Scientist: How does a binder grip a surface where hydrophobic side chains lie among arginines and an aspartate, beside a strand whose backbone offers hydrogen bonds? That is the problem at this site on protoporphyrinogen oxidase from Gammaproteobacteria.

The target is: MKTLILFSTRDGQTREIASYLASELKELGIQTDVANVHRIEEPQWENYDRVVIGASIRYGHYHSAFQEFVKKHATRLNSMPSAFYSVNLVARKPEKRTPQTNSYARKFLMNSQWRPDRCAVIAGALALPTLSLV

The starting minibinder, of 93 residues, is: QSDDDIKVVELNNVVYLQLPGSDTLFTSRLVDKDGKIVGRATKAEVERLGDDKWRIKLVFRDASGKVVARAEMIFDKTDPNAIDRYSKVELVN

The two are predicted to dock like this:
Amino acid sequence: MKTLILFSTRDGQTREIASYLASELKELGIQTDVANVHRIEEPQWENYDRVVIGASIRYGHYHSAFQEFVKKHATRLNSMPSAFYSVNLVARKPEKRTPQTNSYARKFLMNSQWRPDRCAVIAGALALPTLSLV
Amino acid sequence: QSDDDIKVVELNNVVYLQLPGSDTLFTSRLVDKDGKIVGRATKAEVERLGDDKWRIKLVFRDASGKVVARAEMIFDKTDPNAIDRYSKVELVN
């Protein structure tokens, strides 16, 4: 079993979360690759059984390269186990810590053809919770 | 706070569930023996049976919107293996 973890950020925290997930998966005996989504046009999808994509909000929106990646690859992403996590500062308010109640994550998911099996919102600058990919 | 109950959330015609105390939404898929997706959960009915138990009924539809299965699960939050165990599954056509 091999997991691909993609991140979209310029501020490092989304990358740190991706690295944390990779280390947790390796302790469970799961091979992982981590890559910046902005530097990949076509993943070698055949090498992976599962994909996780993390993205952060900056200036009120997700990076356009992340949005185009998801749009281009939605059919592939929907054909395999997948998860989405969003990192943004408004999630420091408890009522905005779900994809349903966080306006940026909600809008992205409602406008996307990607149907991740799991989705979560992570508050920026807060201590990282233990994430479960089960 | 609704951390005490299961929430049902519809996003993009797929139903997601939020388990008690979780910030994560998840959904279910139906796969064949080769792992190919043949349906996704599009409707959920949740009935609370007690402090730690719920009955969850799911309807699965294929990509064209046709119902392909119905399933029922008893979720017990004290059972670490409760997720993804269906007590009944009925395939449709």

Colleague: It has to reconcile shape, charge and backbone geometry. All the structures and binding effects here are computed, and none is measured.

Scientist: The first trial is L11I. L11, on the binder's first strand, rests against the target's M110. What happens?

Colleague: Predicted affinity falls sharply, and no reliable bound arrangement emerges. Isoleucine branches closer to the backbone than leucine, which may fit poorly in this setting. The starting design remains the parent, the best so far, on which each trial builds.

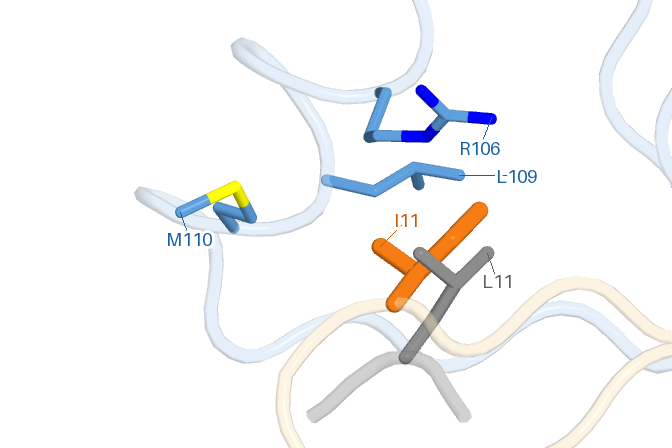
L11I near target R106, L109 and M110, with the old side chain gray, the new one orange and target residues blue. Throughout, dashed lines are the polar contacts of just the one model drawn; the discussion ignores those that don't recur across predictions.

Scientist: What about L11I/T78S, adding a change at a binder loop residue with no steady target contact?

Colleague: This also ranks far worse, with the binder's placement uncertain. The serine does not make up for L11I.

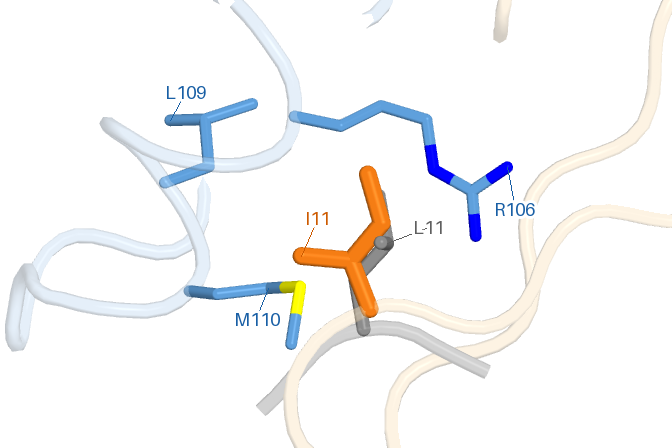
L11I with target R106, L109 and M110.

Scientist: And L11I/N13P? N13 sits in the binder's adjoining loop, without a lasting contact.

Colleague: Predicted affinity rises, and this becomes the parent. I11 nestles against target R106, L109, M110 and R115, the backbones of binder residues 11 and 12 hydrogen-bond to R115, and P13 just grazes it. Since L11I alone is disfavored, proline makes the difference, perhaps by restricting the loop to a shape that presents isoleucine well.

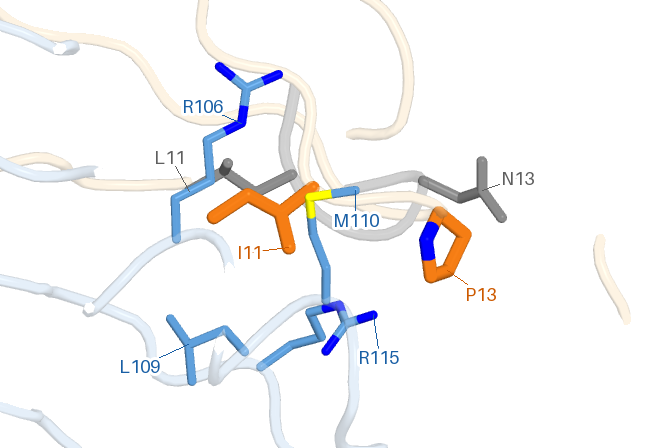
L11I/N13P with target R106, L109, M110 and R115.

Scientist: Next is I11Y/L25K. I11 fills that patch, while L25, on the third strand, pairs backbones with target C119.

Colleague: The pair is strongly disfavored by the calculation. Yet Y11 keeps the same partners, K25 retains the backbone bond and leans on C119, and binder F26 gains contact with target R118. The contacts don't explain the loss, and neither substitution can be singled out.

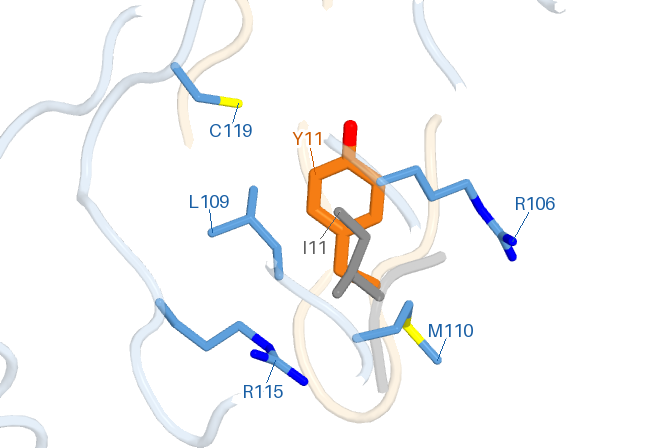
I11Y with target R106, L109, M110, R115 and C119.

Scientist: What does K77A do? That binder loop lysine has no consistent partner on the target.

Colleague: It is predicted to impair binding greatly, leaving no dependable pose. With no direct contact to lose, the cause is unclear.

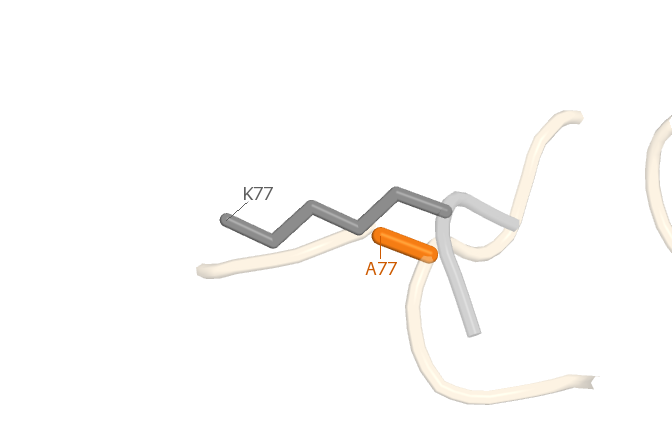
K77A overlaid on the parent's pose, with no target residue near enough to draw.

Scientist: How about I11L/V14S? I11 covers the patch around target M110, and V14, on the second strand, lies against target R115.

Colleague: It ranks far worse, and the complex is no longer modelled with confidence. Serine may offer too little nonpolar surface to the arginine's carbon chain, but its effect is entangled with that of I11L.

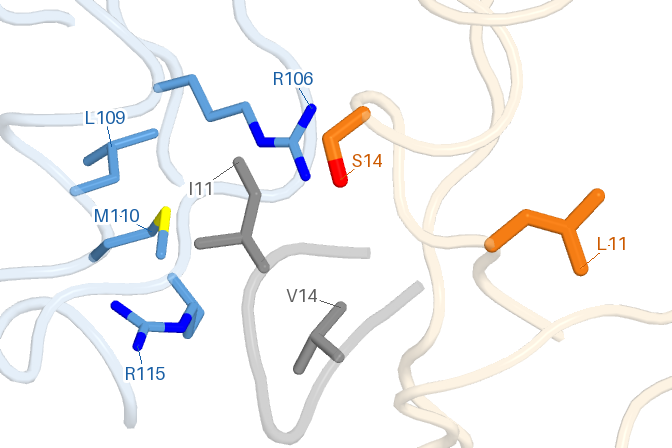
I11L/V14S on the parent's pose, with target R106, L109, M110 and R115.

Scientist: Then I11K/T27R changes the same isoleucine along with loop residue T27, which touches target D117 and pairs backbones with it.

Colleague: Predicted affinity falls steeply, with no trustworthy pose. Adding positive charges near the target's arginines could be costly, though either substitution might be responsible.

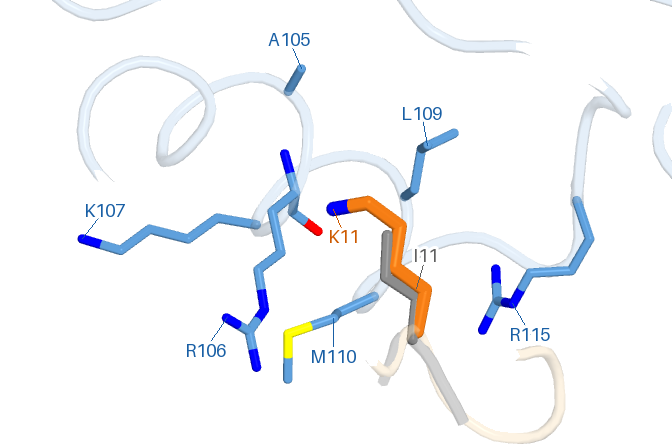
I11K on the parent's pose, near target R106, L109, M110 and R115.

Scientist: E90R reverses a charge on the binder's eighth strand, where the glutamate makes no steady target contact. Does it matter?

Colleague: It is predicted to improve binding greatly, and joins L11I/N13P in the parent. R90 has no steady target contact either, so the interface doesn't explain the gain. An effect within the binder's own fold is one possibility.

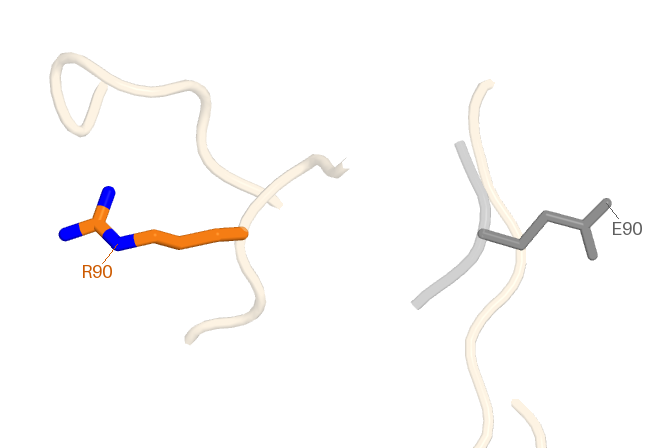
E90R with the earlier binder overlaid on the variant's pose and no target residue within drawing range.

Scientist: What of V14E/F26D? V14 touches target R115, and F26, on the third strand, lies against target R118.

Colleague: The calculation strongly disfavors it and cannot place the binder reliably. Acids beside arginines look attractive, but these positions may depend on nonpolar packing, and both replacements suit strands less well. Their separate effects are unknown.

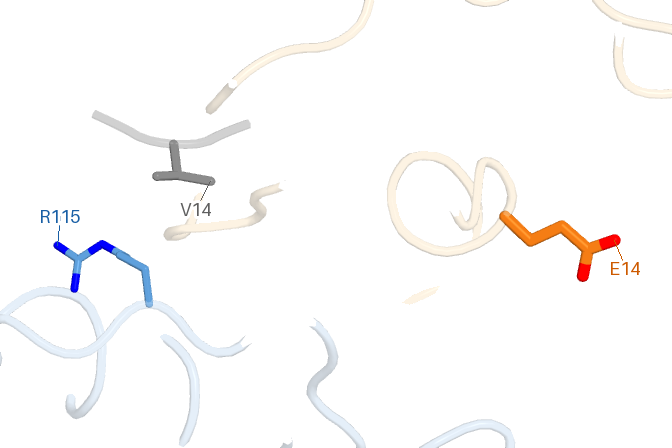
V14E on the parent's pose, beside target R115.

Scientist: And T27R alone, replacing the threonine that sits against target D117?

Colleague: It ranks far worse. R27 keeps the backbone pairing, contacts target P116 and D117, and hydrogen-bonds to the backbone of R115. Meanwhile, binder R40 loses its bond to the backbone of target N78, so the long side chain may disturb the surrounding fit.

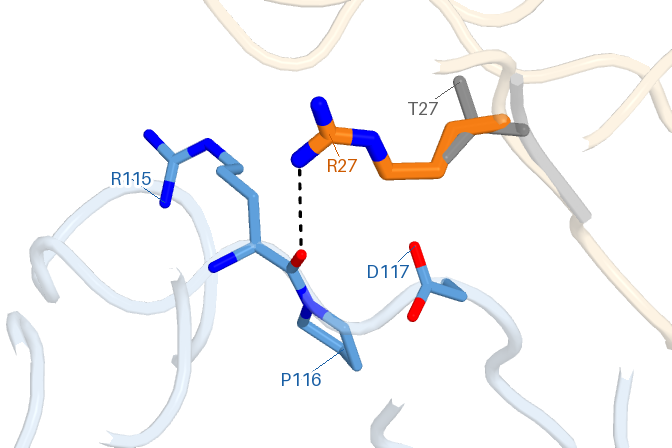
T27R with target R115, P116 and D117.

Scientist: D23H/D84V removes two binder acids. Loop residue D23 brushes target C119, A120 and V121, while helix residue D84 forms a salt bridge with target R118.

Colleague: Predicted affinity falls a long way, and no convincing pose remains. Valine cannot form that salt bridge, which is a plausible cause, although the histidine may contribute.

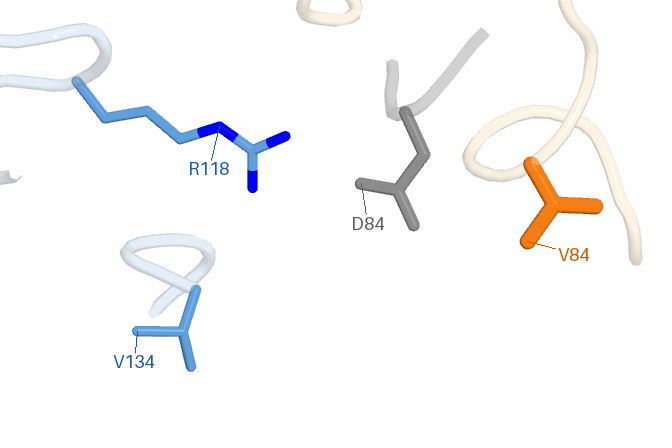
D84V on the parent's pose, with target R118 and V134.

Scientist: How does V9M/T27I fare? V9, on the first strand, touches target R106, and T27 meets D117.

Colleague: It is predicted to impair binding. M9 has no steady contact, whereas I27 preserves threonine's interactions with D117, and binder I37 gains contact with target P81. Losing the packing against R106 may matter, but so might losing threonine's hydroxyl.

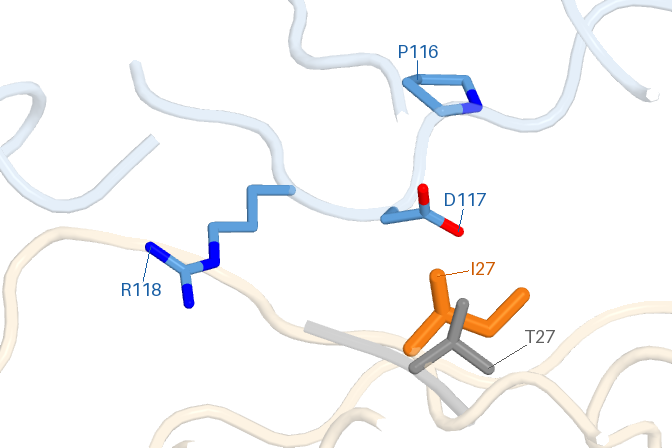
T27I with target P116, D117 and R118.

Scientist: Consider D23N/I37L, both in binder loops. D23 skims target C119 through V121, and I37 only just reaches target N78.

Colleague: The pair is favored by the calculation and carried into the parent. N23 pairs backbones with V121 and also hydrogen-bonds to that backbone through its side chain, while L37 only brushes N78 and S79. An amide can donate a hydrogen bond where a carboxylate cannot, making D23N the likelier contributor, though it isn't isolated.

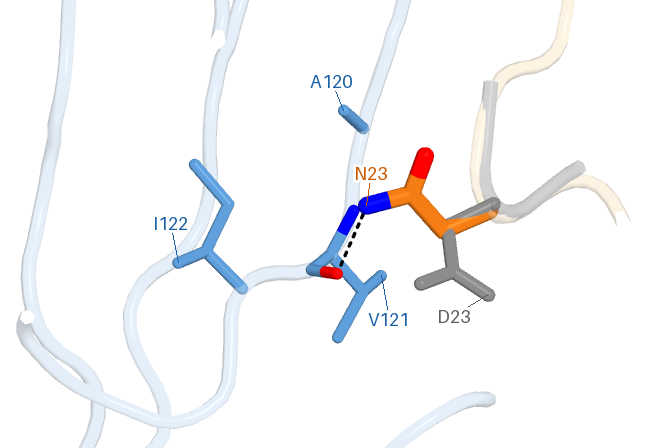
D23N with target A120, V121 and I122.

Scientist: What if L37A trims that leucine, with its light touch on target N78 and S79?

Colleague: Predicted affinity is about unchanged, and the parent keeps leucine. A37 has no steady contact, while binder R29 gains a hydrogen bond to the backbone of N78. Bulk at position 37 seems to matter little.

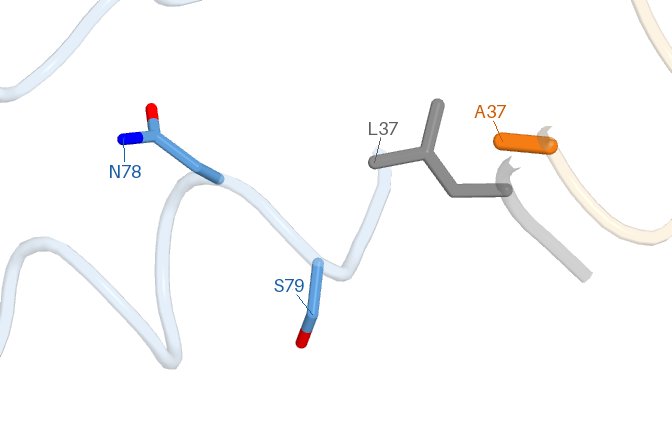
L37A with target N78 and S79.

Scientist: T27R comes up on this parent too, where T27 still lies against target D117. What is the result?

Colleague: It is again strongly disfavored. R27 keeps the backbone pairing, forms a salt bridge with D117 and bonds to the backbones of target R115 and P116. However, binder Y16 loses its packing against P116, and binder R40 its bond to the R115 backbone. The arginine appears to gain contacts at its neighbors' expense.

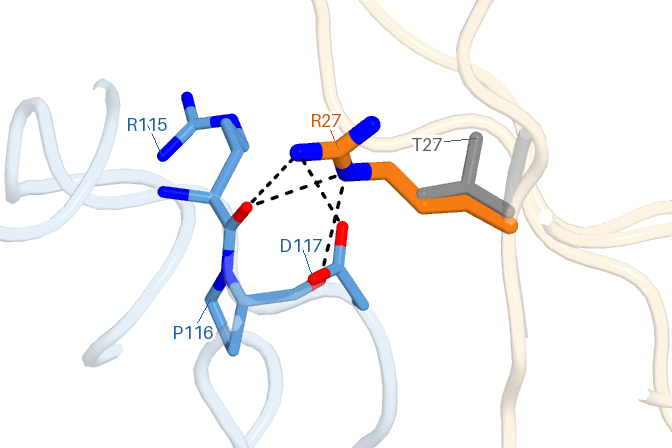
T27R beside target R115, P116 and D117.

Scientist: And I11L/Y86L? Here I11 touches target L109, M110 and R115, while Y86, in the binder's helix, has no regular target partner.

Colleague: That ranks worse. L11 retains L109, M110 and its backbone bond to R115, but stops packing against that arginine, and L86 makes no steady contact. A looser fit at position 11 is plausible, though Y86L could also act through the fold.

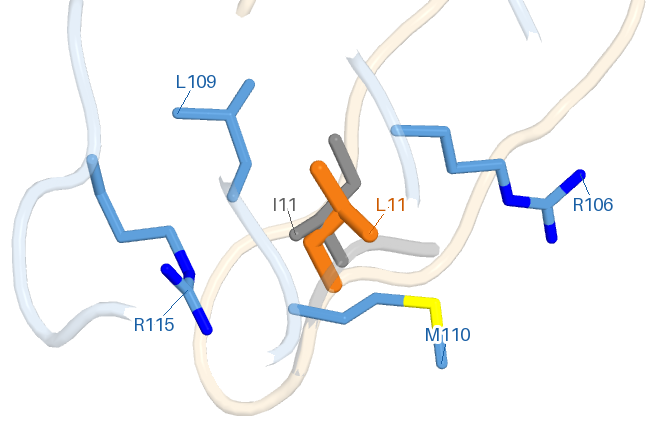
I11L with target R106, L109, M110 and R115.

Scientist: R29D alters the binder's fourth strand, where R29 forms a salt bridge with target D117 and bonds to the backbone of target M80.

Colleague: Predicted affinity falls sharply. D29 puts a negative charge close to D117, and repulsion probably shifts the wider interface. Binder V9 loses its contact with R106, N23 its backbone pairing with V121, and D84 its salt bridge with R118, although F26 gains contact with R118.

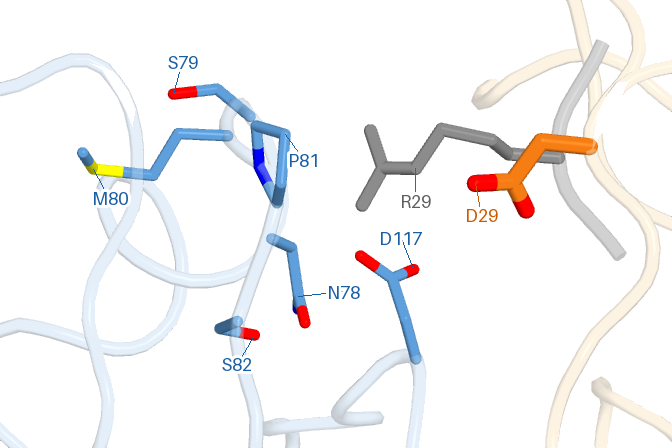
R29D with target N78, S79, M80, P81, S82 and D117.

Scientist: What about I11L by itself, at the patch formed by target L109, M110 and R115?

Colleague: It is predicted to impair binding. L11 touches all of these and R106, and keeps its backbone bond, but binder V9 loses contact with R106. Leucine ranks better in the starting design and isoleucine here, so the preferred shape apparently depends on context, probably including P13.

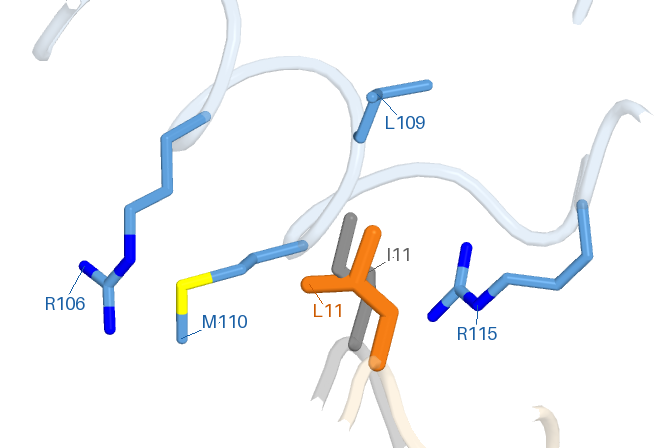
I11L beside target R106, L109, M110 and R115.

Scientist: Which design is best overall?

Colleague: The one carrying L11I/N13P/D23N/I37L/E90R. It ranks far better than the start, and its interface is predicted with confidence.

Its sequence is: QSDDDIKVVEINPVVYLQLPGSNTLFTSRLVDKDGKLVGRATKAEVERLGDDKWRIKLVFRDASGKVVARAEMIFDKTDPNAIDRYSKVRLVN

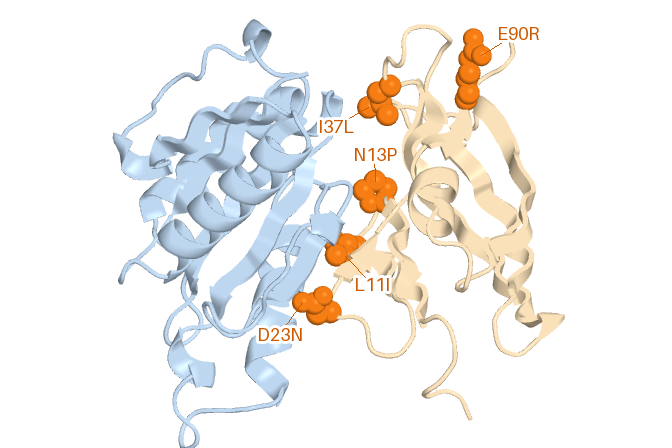
The whole final complex, with the target pale blue, the binder pale orange and side chains that differ from the start as orange spheres.

Scientist: So what does this target want from a binder?

Colleague: The predictions favor backbone pairing from binder N23, L25 and T27 to target V121, C119 and D117, with an amide at 23 and a compact threonine at 27. They also favor nonpolar packing by binder V9, I11 and V14 across target R106, L109, M110 and R115, with isoleucine at 11 accompanied by proline at 13. Binder Y16 and R40 add hydrogen bonds to the backbones of target P116 and R115.

Opposite charges meet where binder R29 faces target D117 and binder D84 faces target R118. Binder K77 and R90 are favored too, for reasons the contacts don't reveal, while position 37 tolerates a smaller side chain.

The predictions argue against an acid at 29 and against arginine at 27, despite its extra bonds. Polar or charged replacements at 11, 14 and 26 also look risky, though that evidence comes only from paired substitutions.